# Antibody swaps against a Shewanellaceae transcriptional antiterminator

Target, a transcriptional antiterminator from Shewanellaceae (possibly one domain of it): MMTPYQPISCSLYDQIELACIKGKTIKIELLDGSEITAVPKTTETHSDKNEYLVLTNAEQEVSIRLDLIAMLHFCL

Starting antibody Fv, numbered sequentially along each chain: VH: EVQLVESGAEVKKPGSSVKVSCKASGGNFRLSLMTWVRQAPGQGLEWVGGFDIILDMINYAQKFQGRVTITADESTSTAYMELTSLTSEDTAVYYCARMPGPVIFSDNPWGQGTLVTVSS VL: DIQLTQSPSSLSASVGDRVTITCQASQDIDAYLNWYQQKPGKAPNLLIYDVSKLQTGVPSRFRGSGSGTDFTFTISSLQPEDIATYYCQQNYDYPITFGQGTRLEIK

Predicted complex (target, then binder):
Amino acid sequence: MMTPYQPISCSLYDQIELACIKGKTIKIELLDGSEITAVPKTTETHSDKNEYLVLTNAEQEVSIRLDLIAMLHFCL
Amino acid sequence: EVQLVESGAEVKKPGSSVKVSCKASGGNFRLSLMTWVRQAPGQGLEWVGGFDIILDMINYAQKFQGRVTITADESTSTAYMELTSLTSEDTAVYYCARMPGPVIFSDNPWGQGTLVTVSS
Amino acid sequence: DIQLTQSPSSLSASVGDRVTITCQASQDIDAYLNWYQQKPGKAPNLLIYDVSKLQTGVPSRFRGSGSGTDFTFTISSLQPEDIATYYCQQNYDYPITFGQGTRLEIK
Repeated sequence: MMTPYQPISCSLYDQIELACIKGKTIKIELLDGSEITAVPKTTETHSDKNEYLVLTNAEQEVSIRLDLIAMLHFCL
Repeated sequence: EVQLVESGAEVKKPGSSVKVSCKASGGNFRLSLMTWVRQAPGQGLEWVGGFDIILDMINYAQKFQGRVTITADESTSTAYMELTSLTSEDTAVYYCARMPGPVIFSDNPWGQGTLVTVSS
Repeated sequence: DIQLTQSPSSLSASVGDRVTITCQASQDIDAYLNWYQQKPGKAPNLLIYDVSKLQTGVPSRFRGSGSGTDFTFTISSLQPEDIATYYCQQNYDYPITFGQGTRLEIK
């Protein structure tokens, strides 16, 4: 199910990079309102030329395409 | 780790309807139930429909449009696929699955499959 | 609709052999191609996503490559447990489609 990549704001990109640097558990709100609580690790460019945020949640690794991210919550 | 458990096999008459359930355990439910795929006996895999998280909508393969409905109940972590106006050509194993997309998990589970047999 | 054509439709090989399966798309699908393994009587299982990335827990003998319209799946040293039907699958555009499958047997 492919949806064309949309550029994200510089502000959101900076927050994502900061979250990876801090490396603490955060809450990530997606465009559909769903949420993931995980530790951000890094960004990666995949074969599709799009950027993904790599997270860990317990023993599971999750990659989320950056344009799916609506908001980061740095609490807790 | 997410597990997907589907409802049991069903035998249906032509013209009737079937509703297959898929219960997720573990992980985020909404992100776990992305698509439905079927496989007729001895045949390959055919996409029925699924959730597009970016558009926040359900897409259906055109051949099923108008007679398939995919729904979810977050309170029970269960997704449903209902197919109406059944014919013998709808005899297949129906799978729910998490498949790679804009969100990619380290596990991508499939349900065990639900055999739906349509016969007179 | 994007058609995926696998070659060969079936093959037999010996344990230890290198096995190669190809998938050709009817249009450029960039790198939006995945590979699944389906053992008899079981649900499909994701092996490779985004052309070449191994799903967690998948042995390194499985590899994928390609881009655009031509994609290749390789088992570097065939094992007895690799008896299965293999499918390529694209998620470049709706509807999601699968190749017709390649049945792999051990001689």

All structures and changes in binding described here are computed, not measured.

## CDR-H2 and the edges of the site

In round 1, heavy-chain I54->L is predicted to bind far more tightly. The isoleucine rests against target T3 and L68, whereas the leucine meets target L30. Heavy-chain D56 no longer sits against target D32, and CDR-H1 forms new hydrogen bonds to target S34, N57 and Q60 while giving up one to E35. The differently branched side chain probably allows a better seating of the whole antibody, with less repulsion between the two aspartates. This design becomes the parent sequence.

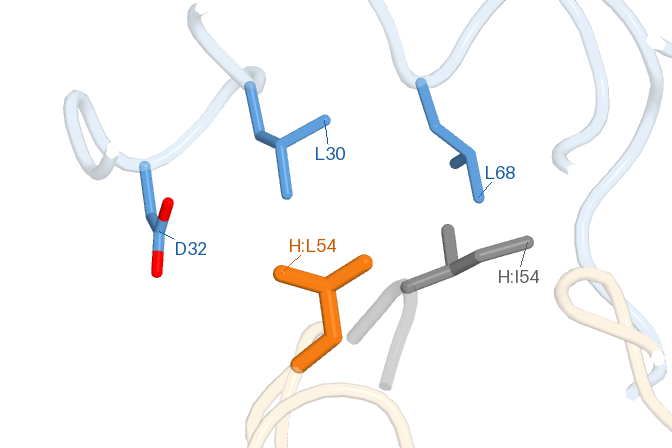
Heavy-chain I54->L, with the old binder laid onto the new pose, the old side chain in gray, the new one in orange, and target L30, D32 and L68 in blue. Dashes in these pictures mark polar contacts in a single prediction; some don't hold up in repeat predictions, and the text doesn't count them.

Round 2 combines heavy-chain G27->Y / light-chain Y92->F, and predicted affinity decreases. The new tyrosine reaches target N57, and the phenylalanine lies against target M1 with a backbone hydrogen bond to M2. However, heavy-chain G26 and R30 lose their hydrogen bonds to target Q60 and S34. Replacing a flexible glycine may disturb CDR-H1, though either swap could be responsible.

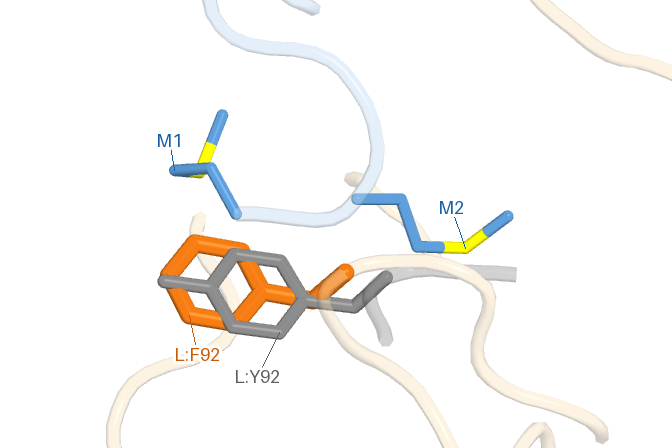
Light-chain Y92->F beside target M1 and M2.

## CDR-H3 along the target's strand

With heavy-chain F105->M / light-chain Y94->R, round 3 gives a much poorer predicted binder. Methionine still touches target V62, as the phenylalanine does, but arginine keeps no stable contact where the tyrosine lies on target M2. New heavy-chain contacts with target M1 and M2 do not compensate. Both swaps remove a ring from a hydrophobic partner, which plausibly accounts for the loss.

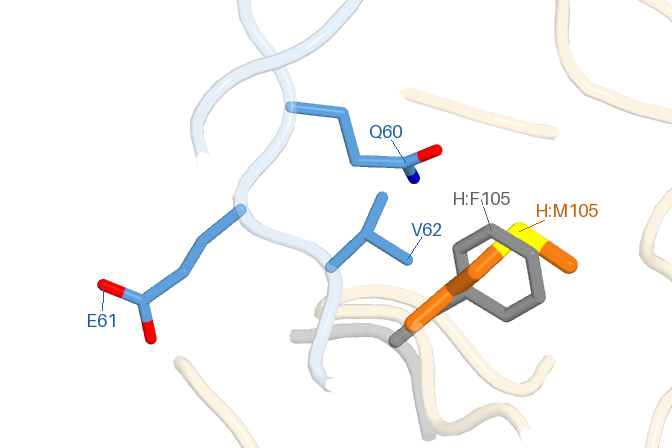
Heavy-chain F105->M near target Q60, E61 and V62.

Heavy-chain S106->P, in round 4, is predicted to destabilize the complex. The serine hydrogen-bonds to the backbone of target E61, through both its main chain and its side chain, while proline merely leans on that residue. Proline has neither an amide hydrogen nor a hydroxyl to donate, so it likely frays the pairing between CDR-H3 and the target's strand.

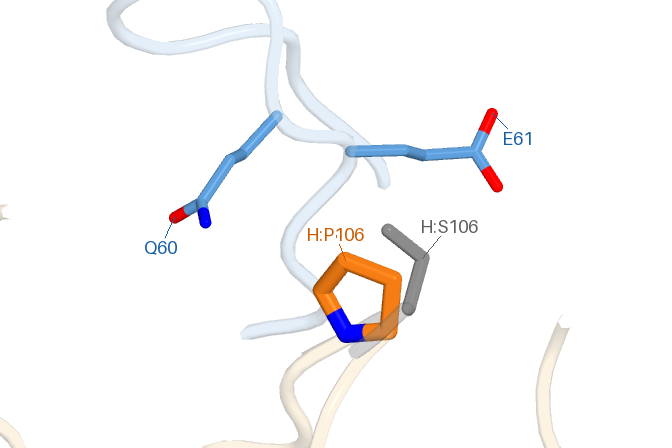
Heavy-chain S106->P next to target Q60 and E61.

For round 5 the swaps are heavy-chain I104->V / light-chain A31->T, and predicted affinity decreases sharply. Valine preserves the backbone bond to target S63 but falls short of Y52, which the isoleucine reaches. Threonine adds hydrogen bonds to the backbone of target S47 and D48, while light-chain D50 loses one to S47. The lost packing on Y52 is a reasonable suspect, but the two effects cannot be separated.

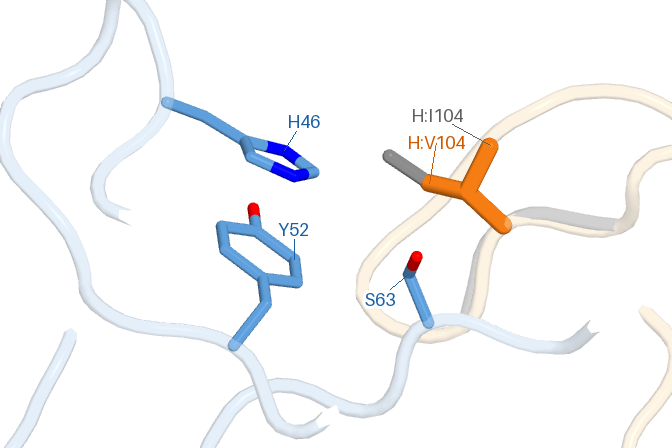
Heavy-chain I104->V with target H46, Y52 and S63.

Round 6, heavy-chain F105->K / light-chain D93->E, is predicted to bind far worse. The complex cannot be modelled reliably, so the new contacts are unknown. Light-chain D93 only grazes target M2 in the parent sequence, whereas heavy-chain F105 covers target V62, making a charge on that hydrophobic spot the likelier problem.

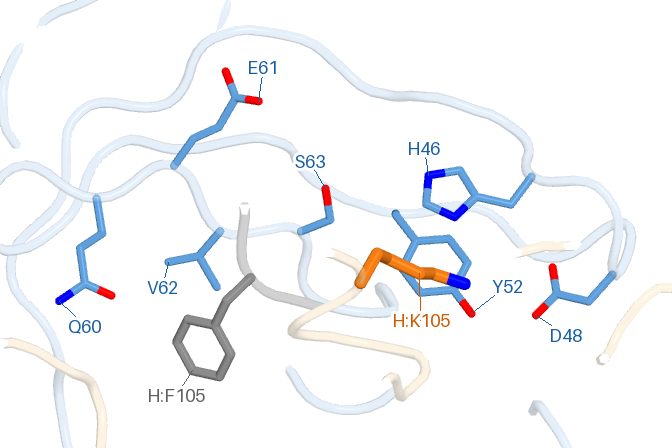
Heavy-chain F105->K, laid onto the earlier design's pose, with target residues including Y52, E61, V62 and S63.

## Around target E61 and E44

Heavy-chain S106->K / light-chain K53->R leaves predicted affinity essentially unchanged in round 7. The lysine retains the main-chain pairing with target E61 and forms a salt bridge to it, but lacks the serine's second hydrogen bond. The arginine stays against target H46 and adds a salt bridge to E44. These ion pairs bring no net benefit, and the parent sequence stands.

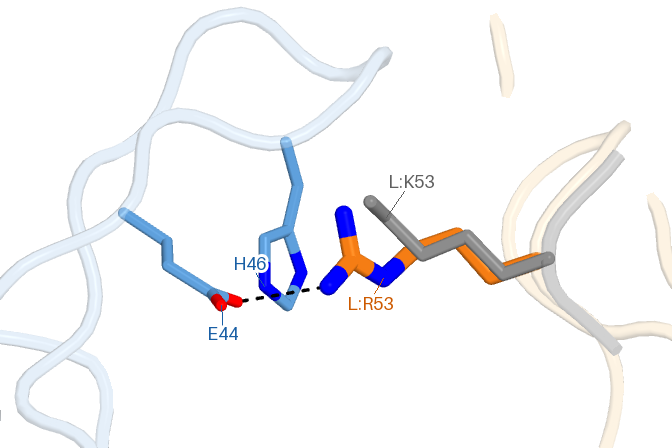
Light-chain K53->R facing target E44 and H46.

In round 8, heavy-chain S106->D / light-chain K53->R is a better predicted binder. The arginine again bridges to target E44, and the aspartate keeps both hydrogen bonds to the backbone of target E61 while also packing against it. Only heavy-chain position 106 differs from the previous round, so aspartate is favored over lysine here, even beside a glutamate. Perhaps a short side chain suits this backbone pairing better than a long, flexible one. Both swaps join the parent sequence.

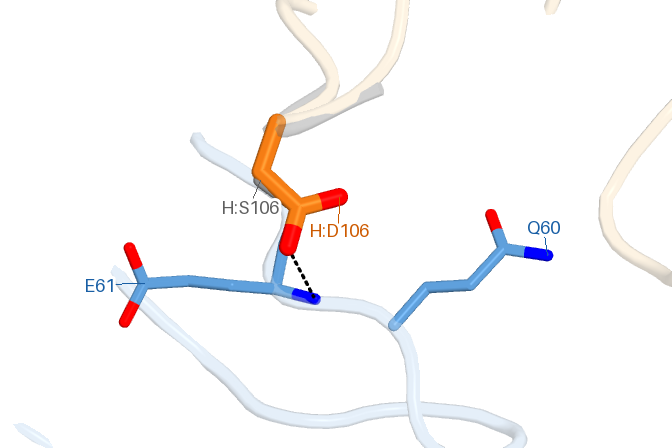
Heavy-chain S106->D alongside target Q60 and E61.

## The heavy-chain loops and the light-chain flank

Round 9 makes heavy-chain R30->K / G101->Q, which is predicted to bind much more weakly. No dependable pose emerges. In the parent sequence, heavy-chain R30 pairs with target D32 and lies on S34, while heavy-chain G101 just brushes target Y52. Lysine may fail to replace the broad guanidinium group, or glutamine may crowd the loop.

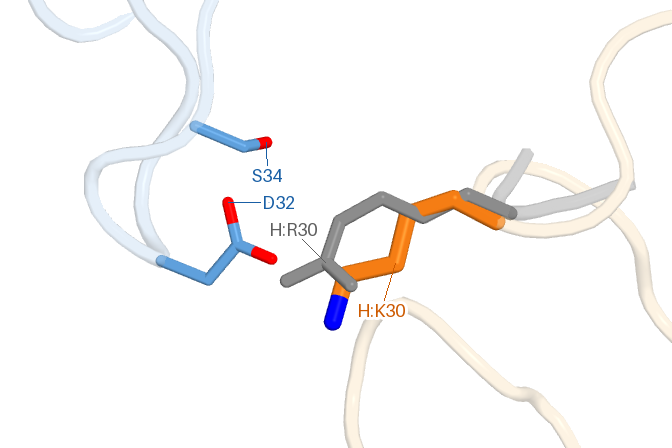
Heavy-chain R30->K, laid onto the earlier design's pose, near target D32 and S34.

Heavy-chain G101->L / light-chain Y94->P, in round 10, brings a large decrease in predicted affinity. The binding mode is again uncertain. Proline removes the ring that lies on target M2, and leucine adds bulk just before the stretch of CDR-H3 that pairs with the target's strand. Either could be disruptive.

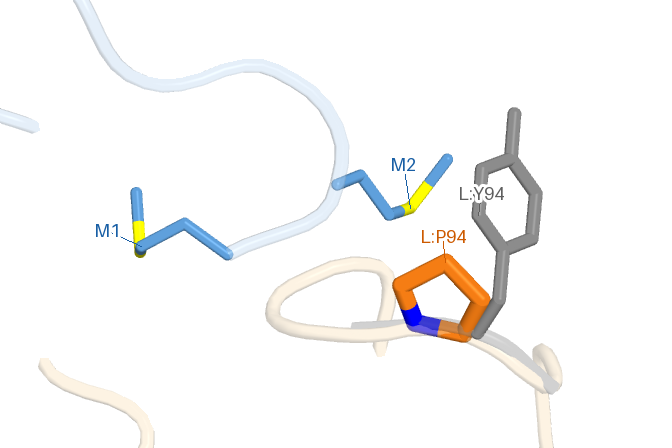
Light-chain Y94->P, laid onto the earlier design's pose, by target M1 and M2.

In round 11, light-chain A31->Y / D50->V is predicted to destabilize the complex greatly. There is no trustworthy pose to inspect. In the parent sequence, the small alanine fits against target S47 and the aspartate hydrogen-bonds to it, despite the nearby negative charge of target D48. Valine would remove that repulsion but also the side-chain hydrogen bonding, and tyrosine may be too big.

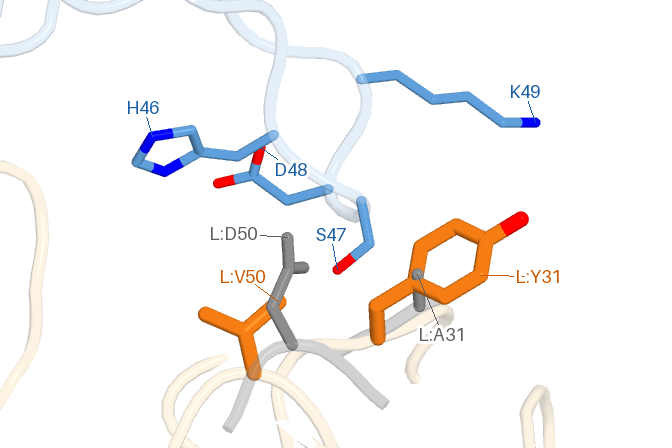
Light-chain A31->Y / D50->V at target H46, S47, D48 and K49.

## CDR-H1 against target I36 and N57

Round 12 introduces heavy-chain N28->L / light-chain D30->L, and predicted affinity increases. Heavy-chain L28 trades the asparagine's hydrogen bonds with target N57 and Q60 for packing on I36 and N57. Light-chain L30 only skims target M1, where the aspartate has no lasting contact, and light-chain D50 gains a bond to the backbone of target D48. Covering I36 may be the benefit, though removing an acid from the light chain could also help. Both leucines are carried into the parent sequence.

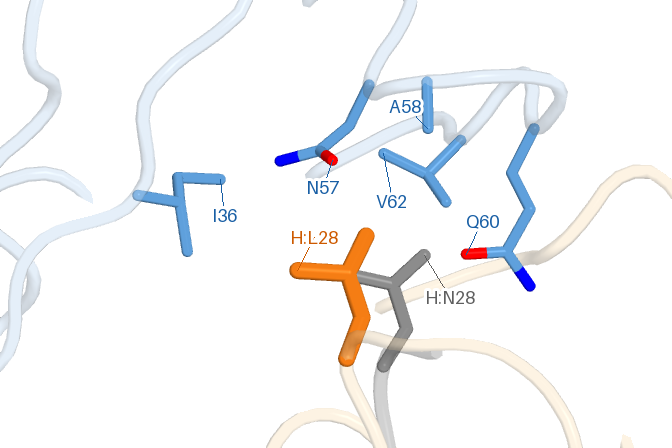
Heavy-chain N28->L among target I36, N57, Q60 and V62.

Heavy-chain L28->Y, in round 13, is predicted to bind worse. Tyrosine keeps the leucine's contacts, extends to target Q60 and V62, and hydrogen-bonds to N57. The contacts do not explain the decline, but they show that touching more of the target need not help.

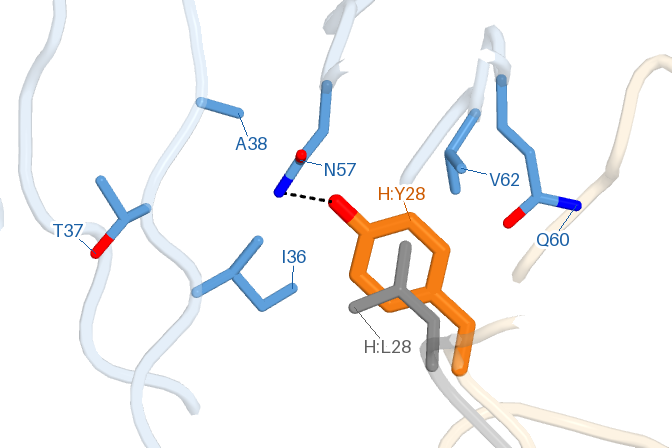
Heavy-chain L28->Y with target residues including I36, N57, Q60 and V62.

With heavy-chain L28->V / G101->N, round 14 yields a far poorer predicted binder. Its placement on the target is unresolved. Valine may be too short to span target I36 and N57. Still, every variant that replaces heavy-chain G101 has lost a reliable pose, suggesting that the glycine supplies necessary room or flexibility, although it is never changed alone.

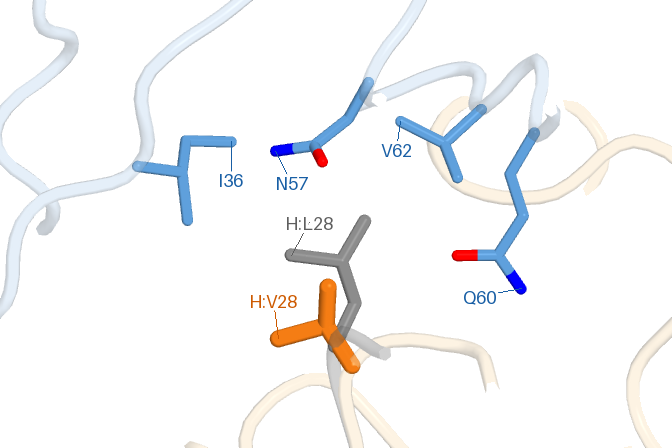
Heavy-chain L28->V, laid onto the earlier design's pose, near target I36, N57, Q60 and V62.

## The light chain at the target's N-terminus and H46

Round 15, light-chain Y94->F, is predicted to bind about as well as the parent sequence. Phenylalanine lies on target M2 just as tyrosine does, although heavy-chain L55 loses touch with target T3. The hydroxyl appears dispensable, and the tyrosine stays.

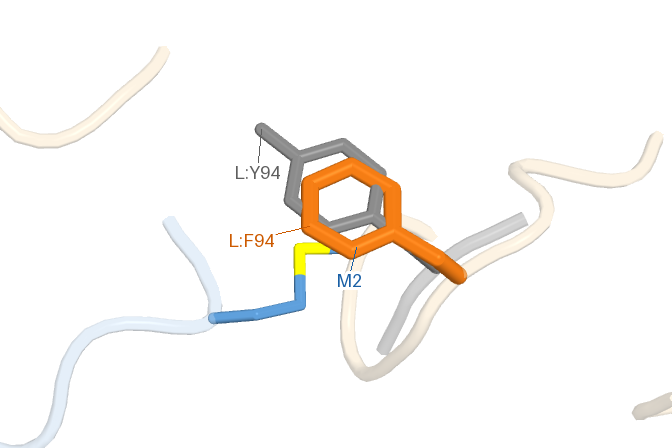
Light-chain Y94->F against target M2.

In round 16, light-chain R53->I / Y92->F is predicted to bind more weakly. Phenylalanine reproduces the tyrosine's contacts with target M1 and M2. Isoleucine, however, gives up the salt bridge to target E44 and the packing on H46, and hardly reaches S47. Light-chain D50 also loses bonds to the backbone of target S47 and D48. This points toward the missing arginine, but light-chain Y92->F also features in round 2 and cannot be cleared.

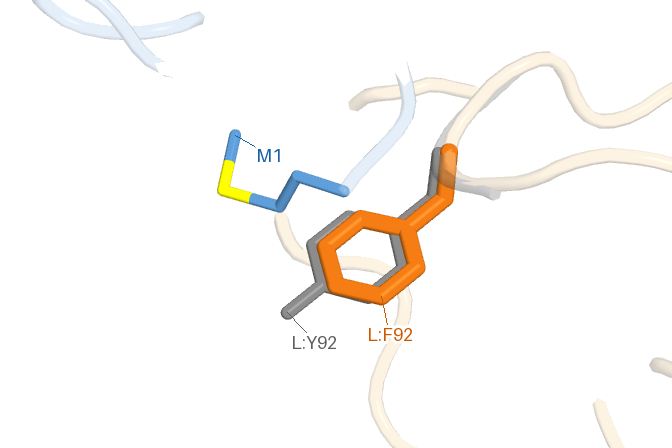
Light-chain Y92->F next to target M1.

## What the target wants

The best design is that of round 12, carrying heavy-chain N28->L / I54->L / S106->D and light-chain D30->L / K53->R. It has a confidently modelled interface and is predicted to bind far better than the starting antibody.

Its sequence: VH: EVQLVESGAEVKKPGSSVKVSCKASGGLFRLSLMTWVRQAPGQGLEWVGGFDILLDMINYAQKFQGRVTITADESTSTAYMELTSLTSEDTAVYYCARMPGPVIFDDNPWGQGTLVTVSS VL: DIQLTQSPSSLSASVGDRVTITCQASQDILAYLNWYQQKPGKAPNLLIYDVSRLQTGVPSRFRGSGSGTDFTFTISSLQPEDIATYYCQQNYDYPITFGQGTRLEIK

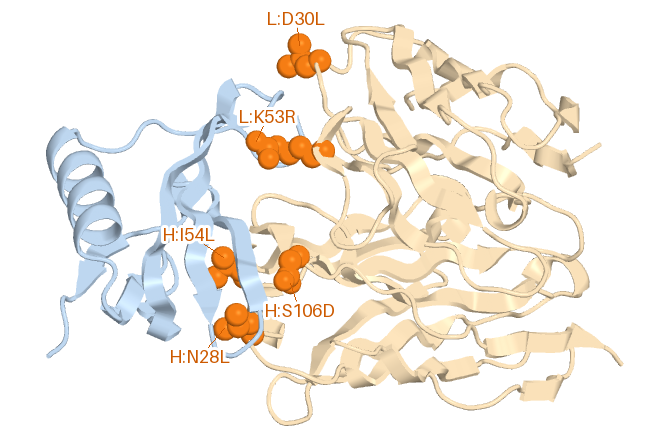
The whole final complex, with the target in pale blue, the binder in pale orange, and side chains that differ from the start as orange spheres.

The predictions favor a CDR-H3 that pairs backbone to backbone with the target's strand, through heavy-chain P102, I104 and D106 opposite target R65, S63 and E61. Along it, they favor glycine at heavy-chain 101, isoleucine at 104 to reach target Y52, phenylalanine at 105 over target V62, and a short polar residue at 106.

Elsewhere on the heavy chain, the clearest preference is leucine at 54 against target L30. Leucine at 28 suits target I36 and N57, and arginine at 30 is best kept beside target S34. On the light chain, the predictions favor a ring at 94 over target M2, tyrosine at 92 by target M1, a small residue at 31 and aspartate at 50 against target S47, and arginine at 53 toward target E44 and H46. Many of these preferences rest on paired swaps and remain provisional.

The predictions argue against proline at heavy-chain 106, tyrosine at heavy-chain 28, side chains at heavy-chain 101, and charges in place of the rings covering target V62 and M2. Extra salt bridges or contacts do not by themselves raise predicted affinity.